The target is protein LDOC1 from cattle (Bos taurus), and the binder is an antibody Fv. The site combines a largely nonpolar helical surface with neighboring loops and charged side chains.

Target sequence: MVDELVLLLHALLMRHRALSIENSQLMEQLRLLVCERATLLRQVRPPSCPVPFPETFDGESSRLPEFIVQTASYMLVNENRFCNDAMKVAFLISLLTGEAEEWVVPYIEMDSPILGDYRAFLDKMKQCFGWDDDEEDEDEYEEDDY

Starting binder: VH: QVQLQESGPGLVKPSETLSLTCTVSGFSFRIYFWHWVRQAPGKGLEWLGVIFSDGSTNYNTPFTSRLTISVDTSKNQFSLKLSSVTAADTAVYYCARGLYLLLLHWGQGTLVTVSS VL: EIVLTQSPDFQSVTPKEKVTITCRASQSVEAQLHWYQQKPDQSPKLLIKHASTLQSGIPSRFSGSGSGTDFTLTINSLEAEDAATYYCQQGFDLPLTFGQGTKLEIK

Backbone model:
């Protein structure tokens, strides 16, 4: 009874520890691959940028995924020009037109913290311009949770 | 509304340092790039350089040894210093606020004459 | 450094006519080409951004086209107030560069 609960808790703790170790190992492998990629890119360095300059974004939600991929790819290849999150956000803002250009004005005027946080800025764009490709679940709150 | 205003001496002697300040009215500087552009009388536009709010700069190649651009976000100002001036540096100097490399808003310009 | 060459250097034009100004880049700037208008004794004013996007507040008689190396600014029905010098500017790479300018005068 109590001993069975203690054994279950111990098993869960051991599983959690194992998963944490595996996660740490995967993060280290990722770090090494990123470093190796950077090294290989220097070896083929290059002259001109192989990634096209990103297209502008006018607020049409169906174009948001392409905008994010194009800008991220461009900044990755040109990482020496985009050395902090504020520069990345400034670059994104420079590509906004139409409704997106109008949308960003309040954040600029208020000096929103997202202007210095690339991930937070992208998350706000996804929220405001509709990232509808995520799986949409119907209301998952089943009657058993009343 | 954003307004940019250049200020500084209109006359500078040869071999001295030209010093200008751009005062910006309005809101936050964090995401804007701050440019200096000049125009010799009767000539075209020449880009001098840019500063971002973090203090990082990029100068046009002919000016890398003589040009210093600085920013003071607490005063909403950015400045130009061009050392060892000659008559060839006589021009109207513009400050401009950019979204990255797009020059959205320009100051009215100030003529600086280099003469003895 | 990317060199921008405008054509023509100068054009005298009758009101209501269509005016075309070209800008040629020494290498591809994709769509990162902007157009400015400078009236006498004034600072430049942005007209067209990203080759073809009309800046807010600019009359619809102005339009831009092109990508890569060849760009065009068009004024479909010239007005007297359009007498000015026009510059192209590339925002593709540093250093920023401008075309040499095209001066329009009214006949």
């Amino acid at each position: 009874m109590v001993d069975e609960l203690v054994l279950l808790l111990h098993a869960l703790l051991m599983r959690h520890r194992a998963l944490s170790i595996e996660n740490s190992q995967l993060m280290e492998q990722l770090r090494l691959l990123v470093c190796e990629r950077a090294t290989l890119l220097r070896q083929v360095r290059p002259p001109s940028c192989p990634v096209p300059f990103p297209e502008t974004f006018d607020g049409e939600s169906s174009r948001l995924p392409e905008f994010i991929v194009q800008t991220a790819s461009y900044m990755l290849v040109n990482e020496n020009r985009f050395c902090n999150d504020a520069m990345k956000v400034a670059f994104l803002i420079s590509l906004l037109t139409g409704e997106a250009e109008e949308w960003v004005v309040p954040y600029i005027e208020m000096d929103s913290p997202i202007l210095g946080d690339y991930r937070a800025f992208l998350d706000k764009m996804k929220q405001c311009f509709g990232w509808d490709d995520d799986e949409e679940d119907e209301d998952e709150y089943e009657e058993d949770d009343y | 509304q954003v307004q940019l205003q250049e200020s500084g001496p209109g006359l500078v002697k040869p071999s001295e340092t030209l010093s200008l300040t751009c005062t910006v009215s309005g809101f936050s500087f964090r995401i804007y790039f701050w440019h200096w552009v000049r125009q010799a009388p009767g000539k075209g536009l020449e880009w001098l350089g840019v500063i971002f709010s973090d203090g990082s700069t990029n100068y046009n190649t002919p000016f890398t040894s003589r040009l210093t651009i600085s920013v003071d976000t607490s005063k909403n100002q950015f400045s130009l210093k061009l050392s060892s001036v000659t008559a060839a540096d006589t021009a109207v100097y513009y400050c401009a606020r950019g979204l990255y490399l797009l020059l959205l808003h320009w100051g009215q310009g100030t003529l600086v004459t280099v003469s003895s | 450094e990317i060199v921008l060459t405008q054509s023509p250097d100068f054009q005298s034009v009758t009101p209501k006519e269509k005016v075309t100004i070209t800008c040629r880049a020494s290498q591809s700037v994709e769509a990162q080409l902007h157009w400015y208008q400078q009236k006498p004794d004034q600072s430049p004013k942005l007209l067209i951004k990203h080759a073809s996007t009309l800046q807010s507040g600019i009359p619809s008689r102005f339009s831009g086209s092109g990508s890569g190396t060849d760009f065009t600014l068009t004024i479909n029905s010239l007005e007297a107030e359009d007498a000015a010098t026009y510059y192209c500017q590339q925002g593709f790479d540093l250093p920023l560069t401008f075309g040499q300018g095209t001066k329009l005068e009214i006949k």

Binder residues carry H: (heavy) or L: (light) and are numbered sequentially along each chain; target residues have no prefix. All structures here are modeled, and every verdict on binding is a prediction computed from them, not a measurement. Each variant is built on and compared with the reference, the best design so far.

## Variant 1

Q: What does H:Y100F/H:L101D do in CDR-H3?

A: It underperforms badly in silico. In the reference, H:Y100 rests against F82 and F91, while H:L101 has no steady partner. With a hydroxyl removed and a charge added, the binder cannot be placed reliably, and neither replacement can be singled out.

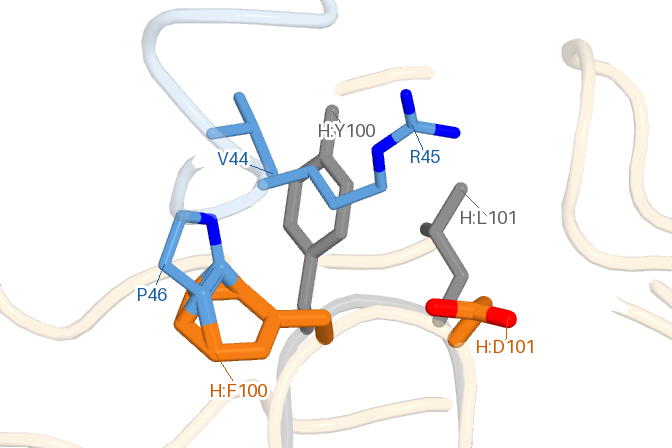
H:Y100F/H:L101D near V44, R45 and P46, with the old binder overlaid on the new pose, old side chains gray, new ones orange and target residues blue. Dashes in these pictures mark polar contacts in a single prediction; some don't hold up in repeat predictions, and the text doesn't count them.

## Variant 2

Q: How does L:T53S in CDR-L2 fare?

A: Predicted binding is about the same. Threonine makes no consistent contact here and serine only grazes T97, so the starting design remains the reference.

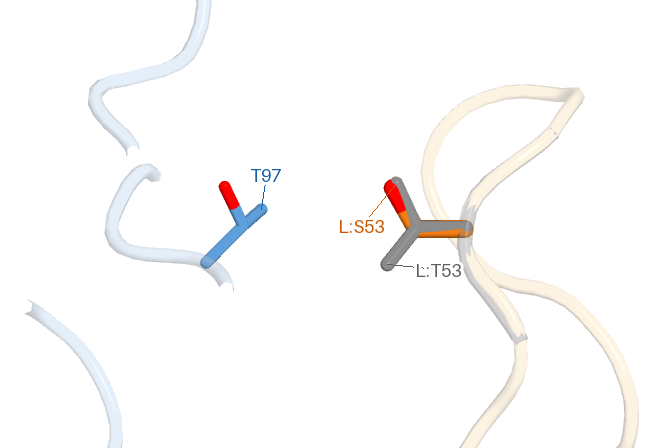
L:T53S beside T97, shown as an overlay.

## Variant 3

Q: What follows from H:Y32F in CDR-H1?

A: It performs comparably in silico and is not kept. Both rings lie against I108, suggesting that the hydroxyl adds little.

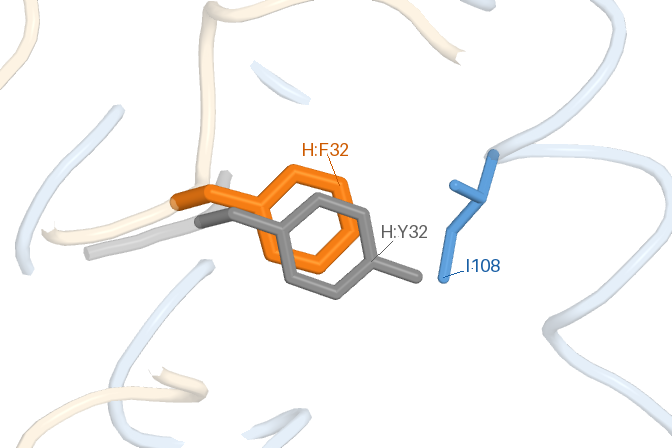
H:Y32F beside I108.

## Variant 4

Q: What about H:D54T in CDR-H2?

A: This is a poorer predicted binder. Aspartate hydrogen-bonds to N84, which threonine scarcely reaches. The carboxylate probably suits that amide better than a short, branched side chain does.

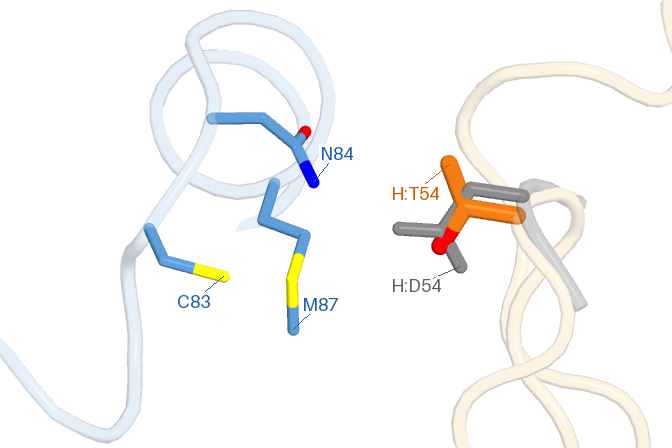
H:D54T with C83, N84 and M87.

## Variant 5

Q: How does L:H50Y/L:F92E, in CDR-L2 and CDR-L3, compare?

A: It outperforms the reference in silico, and both replacements are carried forward. Where L:H50 lies against T56, the larger L:Y50 meets F53, S94 and L95 and hydrogen-bonds to S94. L:E92 trades phenylalanine's contact with F53 for a backbone hydrogen bond to R81. Elsewhere, H:L99 adds A90 and I93 to its contact with S94. Tyrosine's ring and hydroxyl plausibly suit this mixed surface, but the gain belongs to the pair.

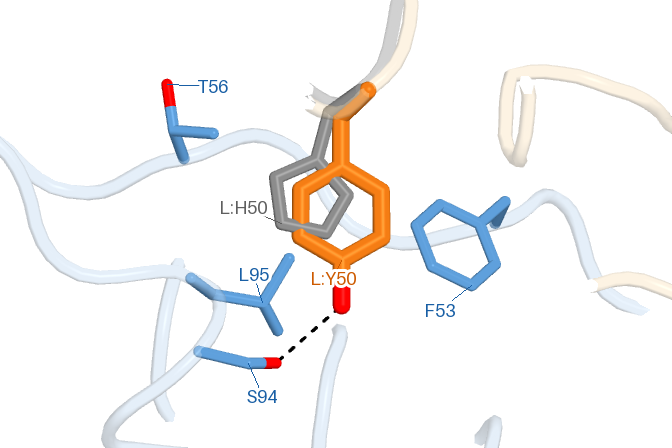
Overlay of L:H50Y with F53, T56, S94 and L95.

## Variant 6

Q: What does L:T53A do in CDR-L2?

A: It is predicted to boost binding and becomes the reference. In the preceding design, L:T53 sits against T56 and T97; alanine only brushes them. A smaller side chain may let the loop settle more comfortably, although L:S56 loses a hydrogen bond to E101.

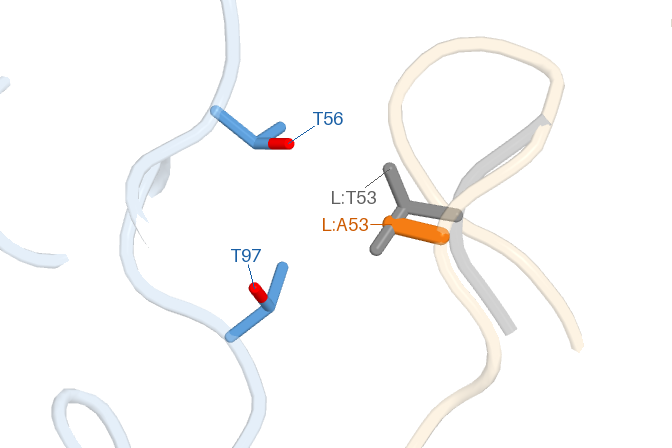
L:T53A with T56 and T97.

## Variant 7

Q: How does H:R30T in CDR-H1 fare?

A: It roughly ties in silico, so arginine stays. The salt bridge to D111 becomes a hydrogen bond, and contact with L115 persists. A new salt bridge between H:D54 and R42 may help compensate.

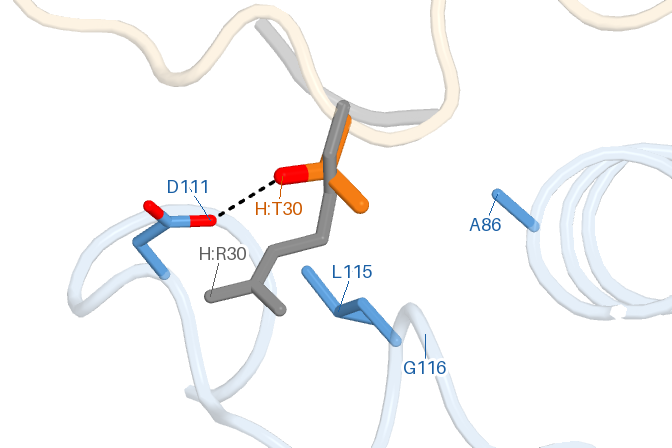
Overlay of H:R30T with A86, D111, L115 and G116.

## Variant 8

Q: What comes of H:S53M in CDR-H2?

A: Predicted binding hardly changes, and the reference stands. Serine has no regular partner, whereas methionine reaches A86. Losing the H:S28 hydrogen bond to D111 and the H:F52 contact with M87 may cancel that addition.

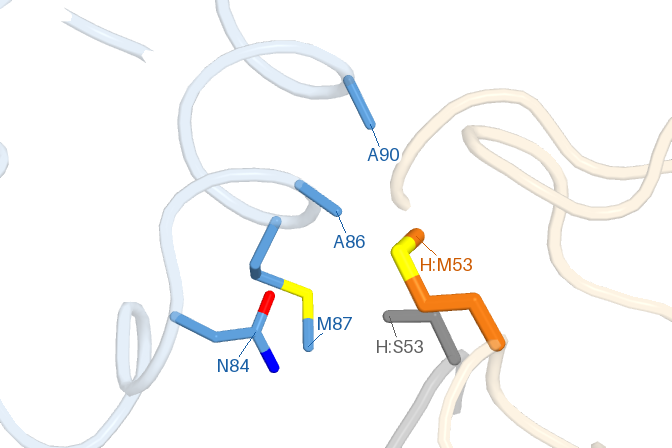
H:S53M with N84, A86, M87 and A90.

## Variant 9

Q: What is the effect of L:A53L in CDR-L2?

A: It is predicted to diminish binding. Leucine presses against T56, which alanine only skims, while H:Y32 loses I108 and H:R30 loses L115. Together with the threonine result, this suggests that bulk here disturbs the wider fit.

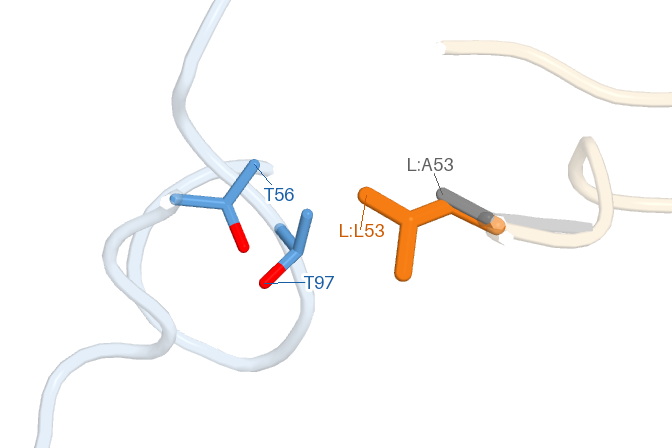
Overlay of L:A53L with T56 and T97.

## Variant 10

Q: How does L:Y50I in CDR-L2 compare?

A: It is a far poorer predicted binder. Isoleucine keeps tyrosine's current contacts with F53, T56 and L95, but neither touches nor hydrogen-bonds to S94. Nonpolar bulk alone appears insufficient; tyrosine's reach, ring and hydroxyl may all matter.

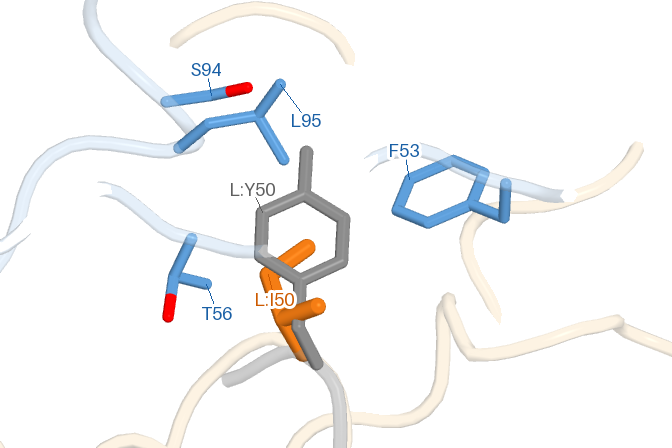
L:Y50I with F53, T56, S94 and L95.

## Variant 11

Q: What does H:L101D do alone in CDR-H3?

A: It slightly outperforms the reference in silico and is adopted. Neither leucine nor aspartate steadily contacts the target, so the benefit is probably indirect: H:L102 now meets S94, and L:S56 regains its hydrogen bond to E101. This casts suspicion on H:Y100F in variant 1, although the light chain has changed since.

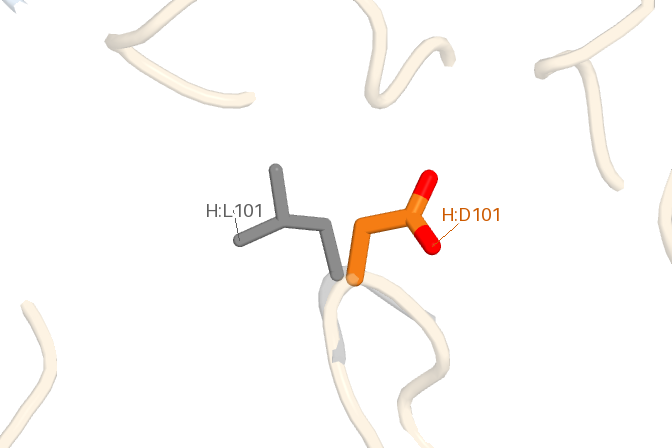
Overlay of H:L101D, with no target residue close enough to draw.

## Variant 12

Q: How does H:R30T fare on this updated reference?

A: Predicted binding is again little changed, and arginine is retained. Threonine hydrogen-bonds to D111 and touches L115, suggesting that a neutral polar group can stand in for the salt bridge.

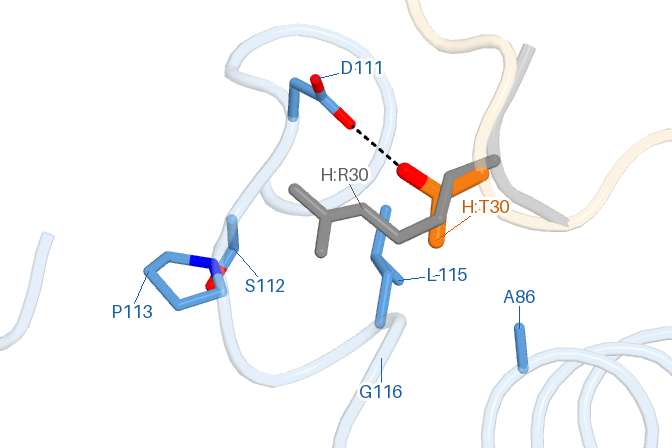
H:R30T with nearby residues including D111, S112 and L115.

## Variant 13

Q: What follows from H:D54Y/H:Y100Q, in CDR-H2 and CDR-H3?

A: The pair is predicted to diminish binding sharply. In the reference, H:D54 hydrogen-bonds to N84 and, through its backbone, to R31, while H:Y100 lies against F82 and F91. The variant has no dependable modeled placement, so its contacts cannot explain the drop. Removing the carboxylate, the aromatic ring or both could be responsible.

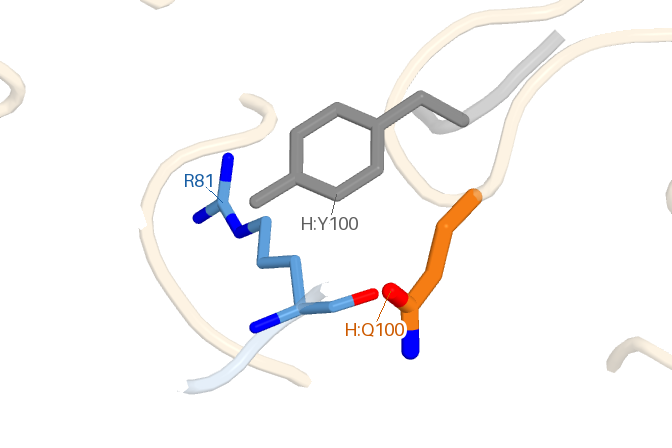
Overlay of H:Y100Q near R81.

## Variant 14

Q: What about H:T57S/L:E30R, in CDR-H2 and CDR-L1?

A: It is a comparable predicted binder and is set aside. H:S57 grazes T39 just as threonine does. L:R30 exchanges glutamate's packing against F53 and hydrogen bond to that residue's backbone for contact with C49 and a hydrogen bond to Y74. Its positive charge also approaches R81, possibly offsetting any benefit.

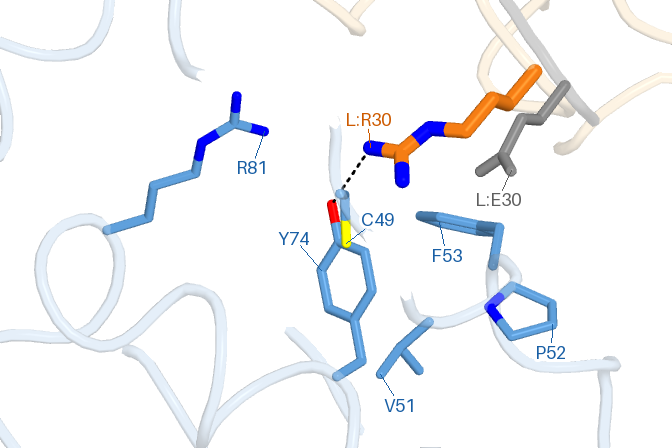
L:E30R with nearby residues including C49, F53, Y74 and R81.

## Variant 15

Q: How does H:R30T/H:N58L, in CDR-H1 and CDR-H2, compare?

A: It runs about level in silico, and neither replacement is kept. H:T30 again swaps the D111 salt bridge for a hydrogen bond. H:L58 meets T39 more fully than asparagine does, but H:F27 loses E109 and H:F52 loses A86.

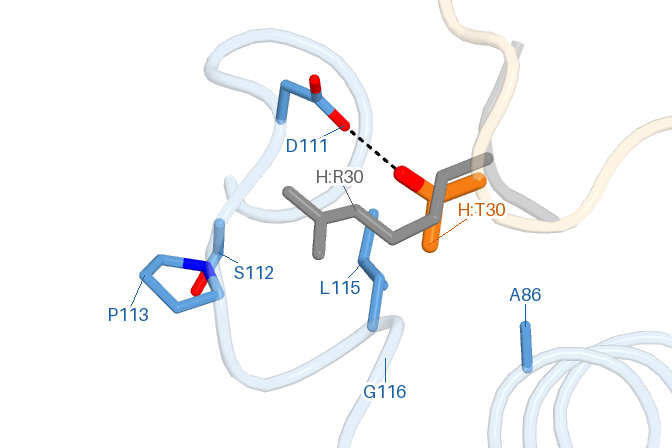
H:R30T with nearby residues including A86, D111 and L115.

## Variant 16

Q: What does H:G55M do in CDR-H2?

A: Predicted binding stays much the same, so glycine remains. Glycine has no stable contact and methionine merely brushes L32, apparently burying too little surface to help.

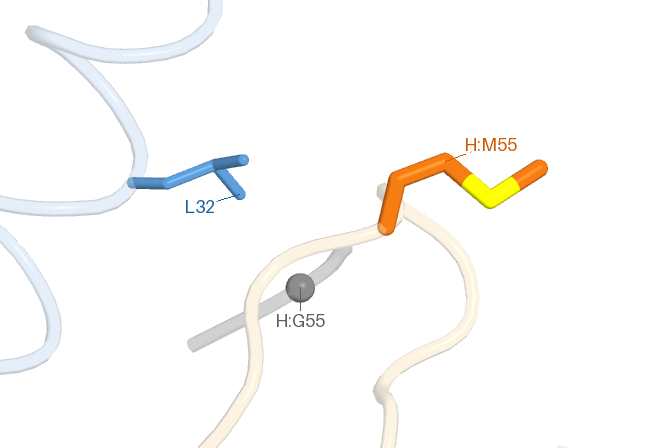
H:G55M beside L32.

## The resulting design

The overall best is variant 11, carrying H:L101D/L:H50Y/L:T53A/L:F92E. It is a far better predicted binder than the starting design, and its interface is modeled with confidence.

Final binder: VH: QVQLQESGPGLVKPSETLSLTCTVSGFSFRIYFWHWVRQAPGKGLEWLGVIFSDGSTNYNTPFTSRLTISVDTSKNQFSLKLSSVTAADTAVYYCARGLYDLLLHWGQGTLVTVSS VL: EIVLTQSPDFQSVTPKEKVTITCRASQSVEAQLHWYQQKPDQSPKLLIKYASALQSGIPSRFSGSGSGTDFTLTINSLEAEDAATYYCQQGEDLPLTFGQGTKLEIK

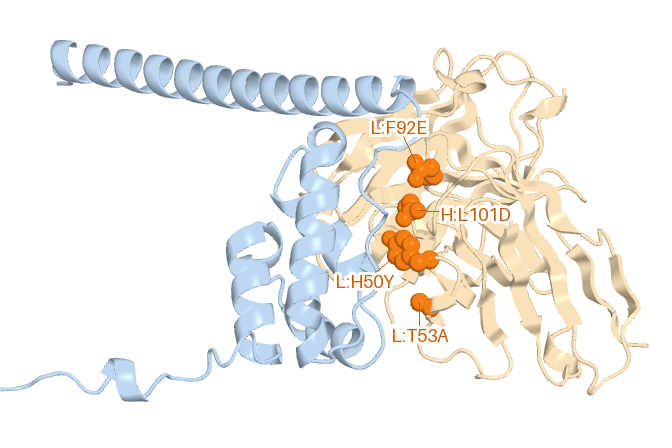
The whole final complex, with the target pale blue, the binder pale orange and side chains that differ from the start as orange spheres.

## What this target wants

The predictions favor aromatic and nonpolar side chains against the helical surface, supported by well-placed hydrogen bonds. The clearest case is L:Y50, which spans F53, T56 and L95 while bonding to S94. H:Y100 against F82 and F91 also looks worth preserving, though it is never replaced alone. H:I31, H:F52 and H:L99 supply further nonpolar contacts but remain untested, and either tyrosine or phenylalanine serves at H:32 against I108.

Among polar positions, the models favor aspartate at H:54 for N84 and accept arginine or threonine at H:30 for D111. Aspartate at H:101 helps slightly without steady contact. L:E92 bonds to R81 through its backbone, but its own contribution is unresolved.

The predictions favor a small alanine at L:53 and argue against leucine there, isoleucine at L:50 and threonine at H:54. Extra nonpolar bulk in CDR-H2 brings no computed gain, so a new contact is best judged alongside what the rest of the interface gives up.